Researcher: The target is a bacterial gamma-butyrobetaine hydroxylase-like N-terminal domain-containing protein.

Target sequence: MIAPKEIRKQGGKSLKITWSDNHPSEYTFRLLRQNCQCAMCVDERSGAQILKKEEVPVALDGLQVNIVGNYALGITFGDGHSTGIFVYKHLRKICPCEQCKAESKPAEAKIYLDKEDLKTRVD

Starting nanobody, numbered sequentially: EVQLVESGGGLVQPGGSLRLSCAASGRISSTYYIGWFRQAPGKGRELVASIAWAGDLKYYPDSVEGRFTISRDNAKRMVYLQMNSLRAEDTAVYYCAASRKMFNFDEAAYWGQGTQVTVSS

Co-folded model of the target and the binder:
Amino acid sequence: MIAPKEIRKQGGKSLKITWSDNHPSEYTFRLLRQNCQCAMCVDERSGAQILKKEEVPVALDGLQVNIVGNYALGITFGDGHSTGIFVYKHLRKICPCEQCKAESKPAEAKIYLDKEDLKTRVD
Amino acid sequence: EVQLVESGGGLVQPGGSLRLSCAASGRISSTYYIGWFRQAPGKGRELVASIAWAGDLKYYPDSVEGRFTISRDNAKRMVYLQMNSLRAEDTAVYYCAASRKMFNFDEAAYWGQGTQVTVSS
Repeated sequence: MIAPKEIRKQGGKSLKITWSDNHPSEYTFRLLRQNCQCAMCVDERSGAQILKKEEVPVALDGLQVNIVGNYALGITFGDGHSTGIFVYKHLRKICPCEQCKAESKPAEAKIYLDKEDLKTRVD
Repeated sequence: EVQLVESGGGLVQPGGSLRLSCAASGRISSTYYIGWFRQAPGKGRELVASIAWAGDLKYYPDSVEGRFTISRDNAKRMVYLQMNSLRAEDTAVYYCAASRKMFNFDEAAYWGQGTQVTVSS
């Protein structure tokens, strides 16, 4: 089970996580905000993206990070958005390093992050 | 019933290193986190590192710029703060605290008495 071993907040701009598989990830808060799956960002009924990713500020701060259960982080962003819950499996999958980006690209069928991983919030 | 006792403070020159220790006695729930705070003269207390009492998760705020490392020795019931590349601005009383929250210790259940760290040439 993937989980963080170490979390560092860097200058209000990014979050560095060392994962249980020893992989280091760094996420700008802009990237995290762009990948938020809460009901304010994704329409619950249709699944359509409500948040326009290009409209997220380039220099977005992260104000606070919280642990949610044993499976996710909650993040409060500088734009006031605080409803985002980021499941660890999802965070690990969206790591922006070149190795992870290459591994996550489907050959042709999938072009996308696995939606089931994005929907695995614990009920 | 829970007691936290800090030790290891002292006088050190800029650029030096120091290791603080926090001895925990009594029953601490596995849902708790142990954090190190510091309070400089005229300032409020600020978190500088925290660690789960059970498990491996650690957190560092950006105020310490990667210079501090928190660790735990389960057998000895100790939590340590390794401080490197010390600067005059690190001068403070350092406190160990226990809380159910990892990032916000405003409602910490238990606090130690503190240990003084002074960074001066």

Modeller: Every structure and binding outcome here is a computed prediction, with nothing measured.

Researcher: The first variant is F103M+F105P, in the binder's CDR3. F103 rests against target I7, V65, N66 and I67, while F105 makes no lasting contact. Is there any binding penalty?

Modeller: None; the prediction is a bonus, and this becomes the template. M103 lies against target K9, Q64 and V65, its backbone hydrogen-bonding to Q64, and binder M102 reaches target V65. Flexible methionine may fit along this strand better than a ring, or proline may steady the loop from outside the interface. Their effects can't be separated.

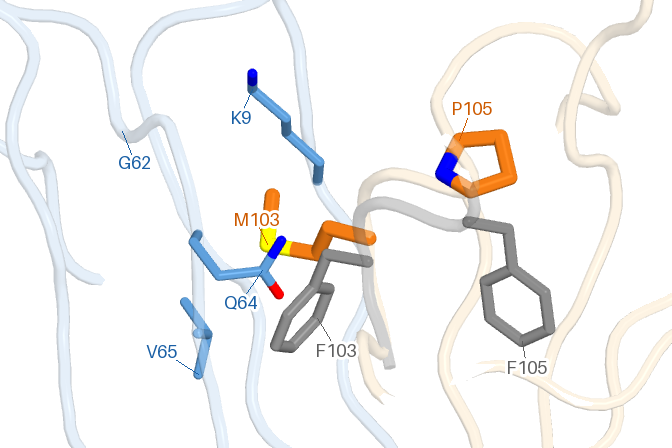
F103M+F105P near target K9, G62, Q64 and V65, with old side chains gray, new ones orange and target residues blue. Dashes in these pictures mark polar contacts in a single prediction; only those that persist from model to model count as bonds in the text.

Researcher: Binder Y33, in CDR1, hydrogen-bonds to the backbone of target I67, which A52 in CDR2 only grazes. Suppose I claim that Y33P+A52L impairs recognition. True?

Modeller: True, predicted recognition is severely impaired. P33 makes no lasting contact, L52 only brushes target I67, G69 and N70, and binder M103 loses its packing against target Q64 and V65. Proline may distort the backbone, or leucine may crowd a space suited to alanine.

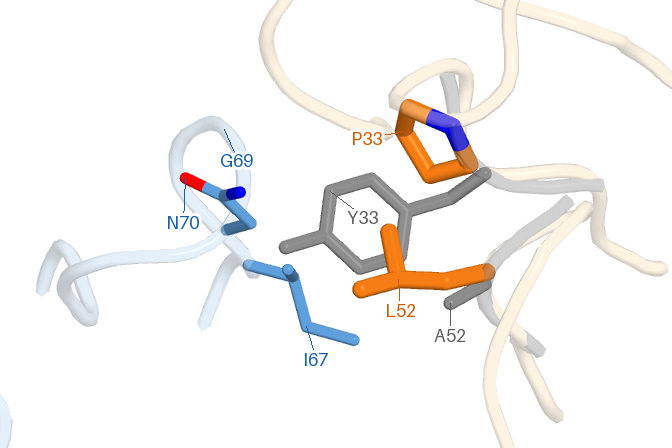
Y33P+A52L beside target I67, G69 and N70.

Researcher: Suppose Y33L+N104Q is introduced, replacing that same tyrosine and a CDR3 asparagine that skims target Q64. What happens to binding?

Modeller: Probably little change, by the prediction, so the template stays. L33 leans on target I67, and Q104 both touches and hydrogen-bonds to target Q64. However, binder D62 loses a hydrogen bond to the backbone of target G12, and M102 leaves target V65. Gains and losses may cancel.

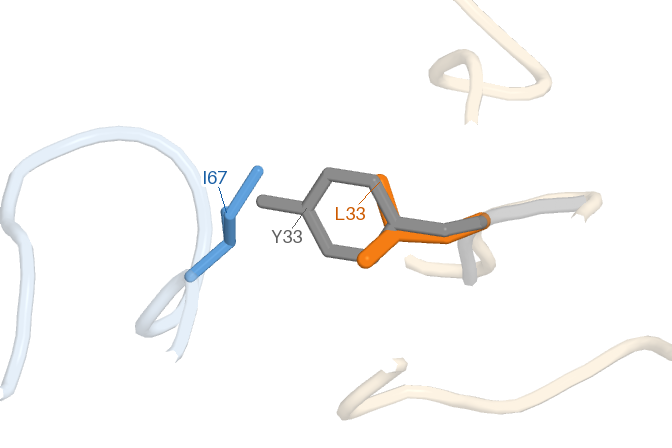
The Y33L mutation of this variant, beside target I67.

Researcher: How does binding shift with Y33L alone, in place of the tyrosine bonded to target I67?

Modeller: It is not expected to shift, and the template is unchanged. Leucine again trades the hydrogen bond for nonpolar contact with I67, with the same losses at binder D62 and M102. The tyrosine's bond appears dispensable, and comparing the two variants suggests N104Q adds little.

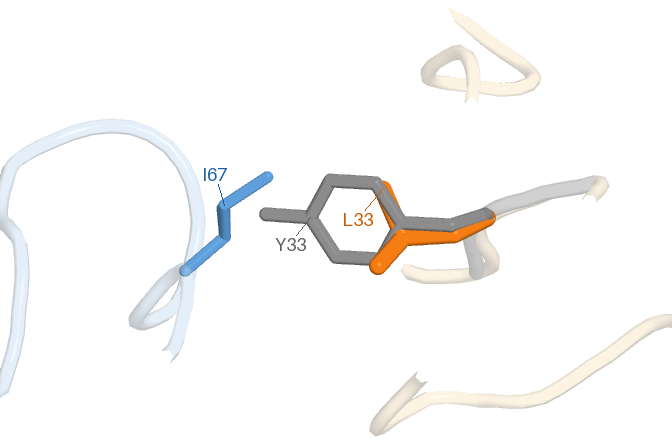
Y33L next to target I67.

Researcher: In CDR2, binder K58 forms backbone-to-backbone hydrogen bonds with target K5 and I7, pairing with that strand. Does K58H improve binding?

Modeller: No, it makes predicted binding much worse. H58 keeps the pairing and even adds a hydrogen bond to the backbone of target K5, while binder M102 moves from target V65 to I67 and M103 loses packing against target Q64. These contacts hardly explain so large a drop. Lysine's charge or flexibility may matter, perhaps because the acidic target E6 is nearby.

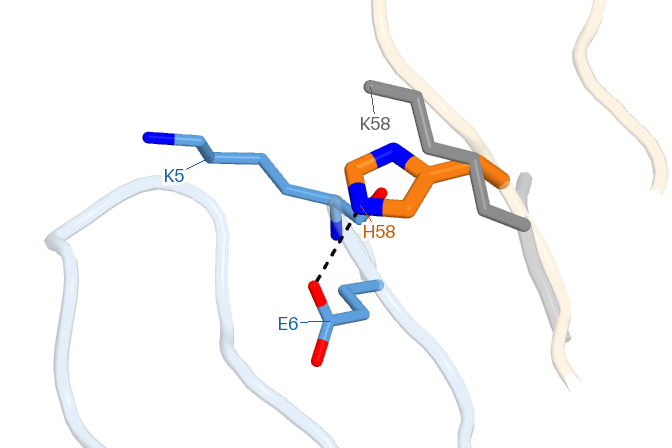
K58H with target K5 and E6.

Researcher: A52M+K58I replaces the alanine grazing target I67 and the lysine paired with target K5 and I7. Does the binder bind better?

Modeller: No, far worse in the prediction. M52 finds no lasting contact, while I58 keeps the pairing and meets target E6. Isoleucine generally suits strands but offers no charge to a glutamate, which fits the histidine result. Extra bulk at binder position 52 could equally be responsible.

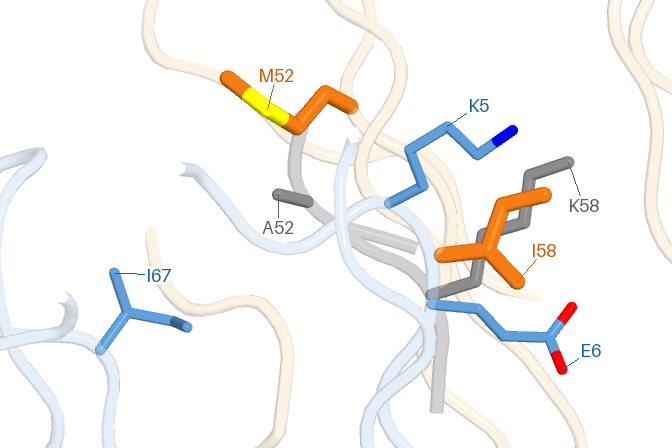
A52M+K58I near target K5, E6 and I67.

Researcher: Y33K puts a charge where the tyrosine bonds to the backbone of target I67. Any binding penalty?

Modeller: None predicted, and no bonus either, so the template stands. K33 only skims I67. Binder D62 gains a salt bridge with target K9, while M103 loses packing against target Q64 and V65. Since both leucine and lysine are tolerated, position 33 probably carries little of the interface.

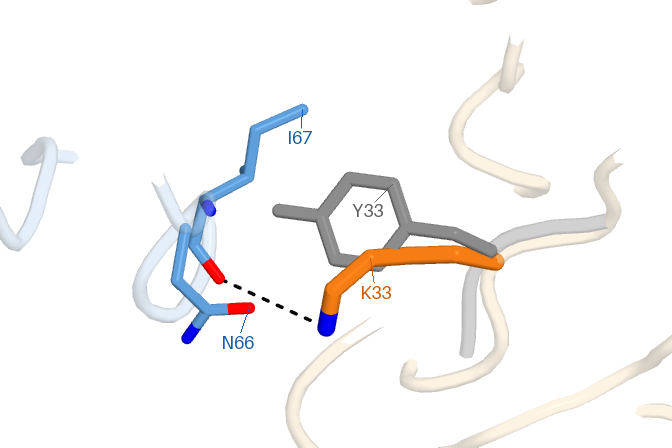
Y33K beside target N66 and I67.

Researcher: In CDR3, K101 lies against target Q64 and M102 against target V65. Is it true that K101L+M102I would impair recognition?

Modeller: True, it is predicted to be impaired. L101 just reaches target I67, I102 settles against it, and binder M103 loses packing against target Q64. The loop seems drawn away from Q64 and V65. Shorter, branched side chains may follow this strand less well, though either mutation could be the cause.

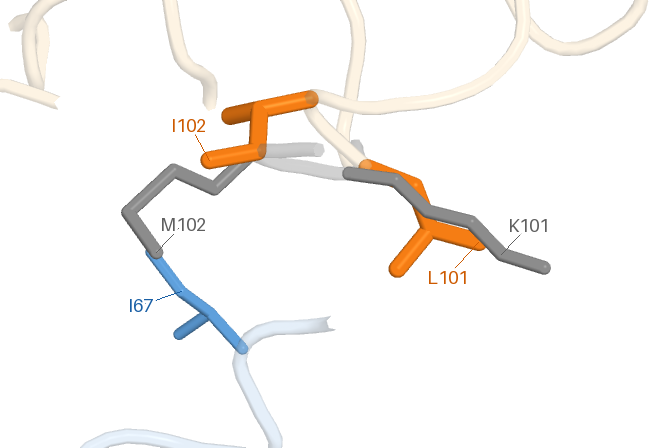
K101L+M102I near target I67.

Researcher: The ring of binder Y59, in CDR2, sits against target I7 and K9. What would happen with Y59K?

Modeller: Predicted binding weakens drastically, and the binder can no longer be placed reliably, so I can't describe new contacts. The ring probably covers nonpolar I7 and the hydrocarbon stem of K9. Lysine would remove that cover and bring a positive charge near another.

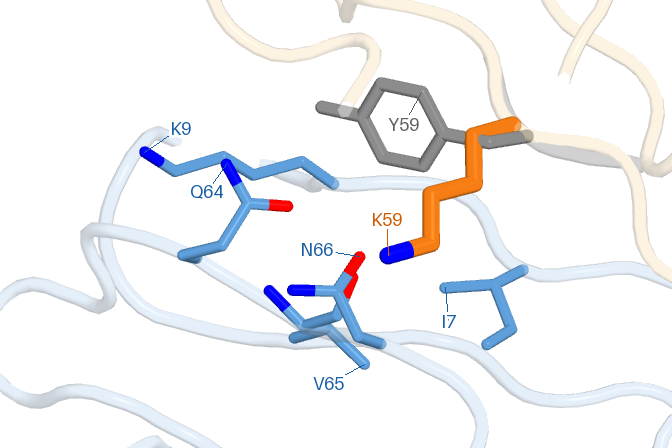
Y59K, overlaid on the template's pose, with target I7, K9, Q64, V65 and N66.

Researcher: K58R+Y59L changes both the lysine paired with target K5 and I7 and the ring against target I7 and K9. How would binding shift?

Modeller: It is expected to weaken greatly, again with no trustworthy placement. Keeping a positive charge at 58 and a nonpolar side chain at 59 is not enough. Leucine may lack the ring's broad face, or arginine may be a poor stand-in for lysine.

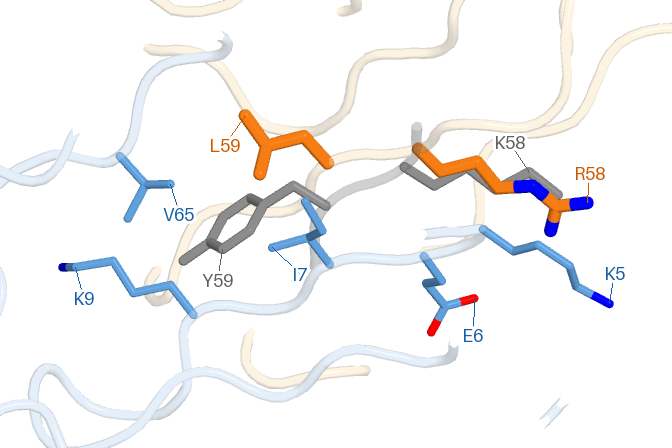
K58R+Y59L with target K5, E6, I7, K9 and V65.

Researcher: A108, late in the binder's CDR3, has no lasting contact with the target. Does A108P improve binding?

Modeller: Yes, predicted binding improves, and this is the new template. P108 also stays clear of the target, but binder N104 now hydrogen-bonds to the backbone of target L63 and, through its own backbone, to target Q64. Proline restricts backbone motion, so it may hold the loop in a shape that fits this strand.

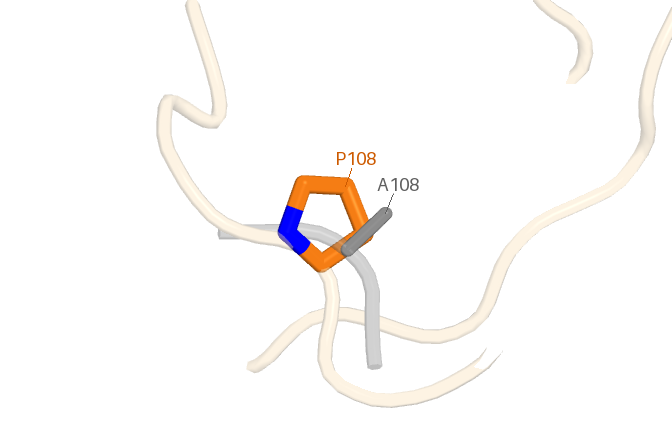
A108P, with no target residue close enough to be drawn.

Researcher: In this template, binder M102 contacts target V65, and its backbone hydrogen-bonds to target N66. Does the binder do better with M102L?

Modeller: No, the modelled binding is worse. L102 only brushes target I7, V65 and N66, and the hydrogen bond is gone. Leucine is similarly hydrophobic, so shape probably matters: unbranched methionine may reach V65 while letting the backbone stay close. That also fits the earlier variant carrying isoleucine here.

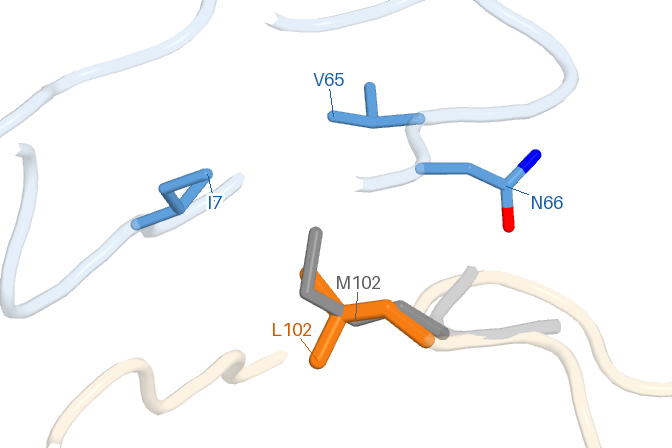
M102L near target I7, V65 and N66.

Researcher: Y59F+M102L removes the hydroxyl from the ring against target I7 and K9, and replaces the methionine at target V65 and N66. Any penalty?

Modeller: Yes, a predicted penalty. F59 keeps target I7 but loses K9, and L102 has only a glancing contact with I7. M102L is unfavorable alone, so it may account for the loss; Y59F does not rescue it.

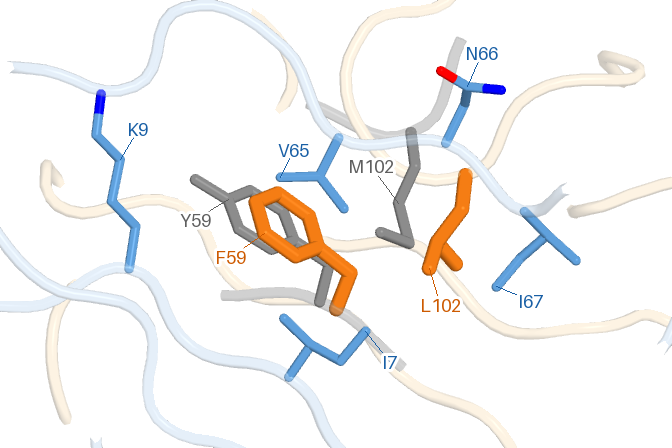
Y59F+M102L with target I7, K9, V65, N66 and I67.

Researcher: Y59F+R100Q changes that same ring at target I7 and K9, plus a CDR3 arginine that grazes target N66. I propose that it impairs recognition. True?

Modeller: Not true; predicted recognition improves, and this becomes the template. F59 contacts both I7 and K9, and Q100 grazes N66 as the arginine does, so the contacts don't explain the gain. The tyrosine's hydroxyl is apparently unnecessary, but neither mutation can be credited alone.

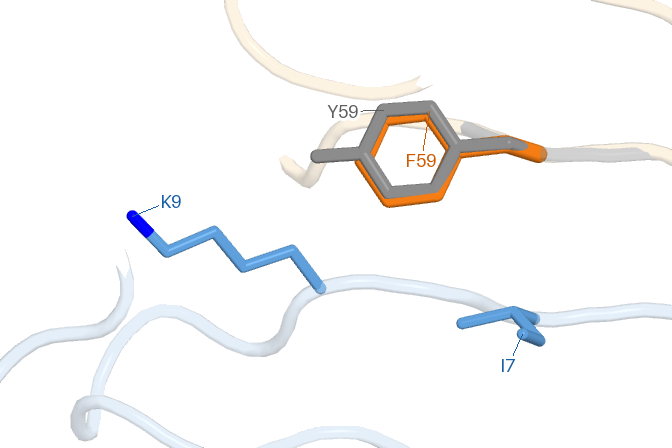
The Y59F mutation of this variant, with target I7 and K9.

Researcher: Suppose Y33L+K101N replaces the tyrosine bonded to target I67 and the lysine lying along target Q64. What happens?

Modeller: Binding is predicted to weaken sharply. L33 rests on I67, while N101 leaves Q64 and only skims target N66. Binder M102 and M103 lose their backbone hydrogen bonds to target N66 and Q64. Y33L is neutral on an earlier template, so suspicion falls on K101N: asparagine may be too short to keep the loop seated.

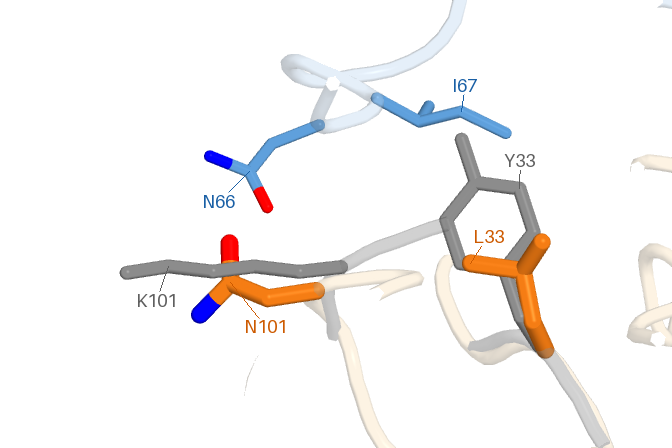
Y33L+K101N beside target N66 and I67.

Researcher: How does binding shift with K101N+M102L, replacing the lysine at target Q64 and the methionine at target V65 and N66?

Modeller: It is expected to fall steeply. N101 again only skims target N66, L102 moves to target I67, and binder M103 loses contact with target L63. The drop exceeds that of M102L on the previous template, suggesting again that K101 matters, although it is never mutated alone.

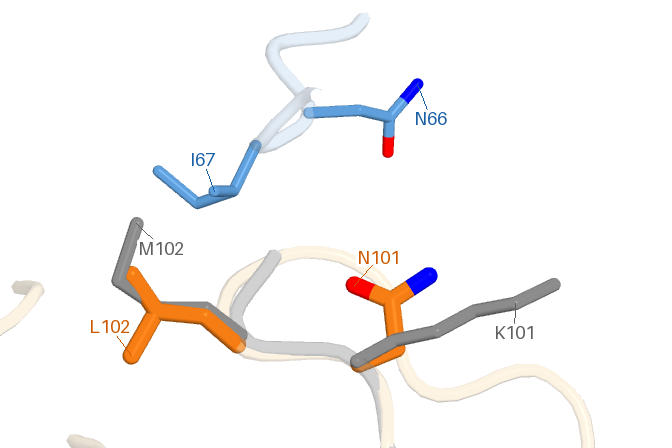
K101N+M102L near target N66 and I67.

Researcher: Which design is best overall?

Modeller: The current template, carrying Y59F+R100Q+F103M+F105P+A108P. Its predicted binding is far better than the starting nanobody's, and its interface is modelled with confidence.

Final sequence: EVQLVESGGGLVQPGGSLRLSCAASGRISSTYYIGWFRQAPGKGRELVASIAWAGDLKFYPDSVEGRFTISRDNAKRMVYLQMNSLRAEDTAVYYCAASQKMMNPDEPAYWGQGTQVTVSS

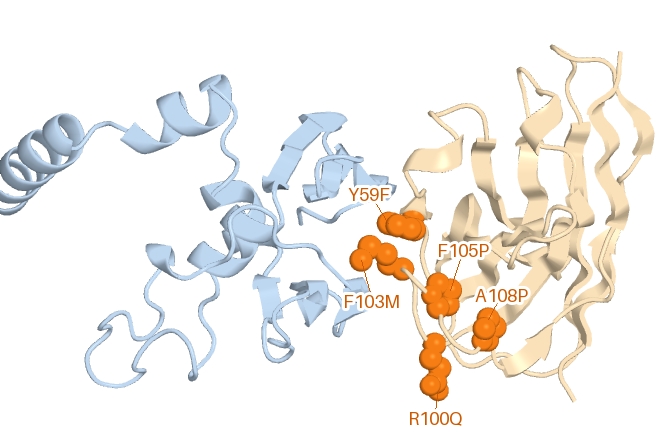
The final complex, with the target pale blue, the binder pale orange and side chains that differ from the start as orange spheres.

Researcher: What does this target want from a binder?

Modeller: The predictions favor gripping two of its strands. Along the first, binder K58, Y60 and D62 pair through their backbones with target K5, I7 and K9, while L57 lies against target P4 through I7 and I67. Position 58 does best as lysine, and 59 as an aromatic ring over target I7 and K9. Positions 57, 60 and 62 are never varied, so their preferences are unknown.

Along the second strand, target L63 to N66, the predictions favor long, unbranched side chains, as in binder K101, M102 and M103, with hydrogen bonds from 102 through 104. Proline at 108 helps, probably by shaping the loop, and proline at 105 accompanies another gain. Position 33 tolerates tyrosine, leucine or lysine.

They disfavor histidine at 58, lysine at 59 and leucine at 102. On evidence from paired mutations only, they also caution against other replacements at 58, leucine at 59, isoleucine at 102, shorter residues at 101, bulk at 52 and proline at 33.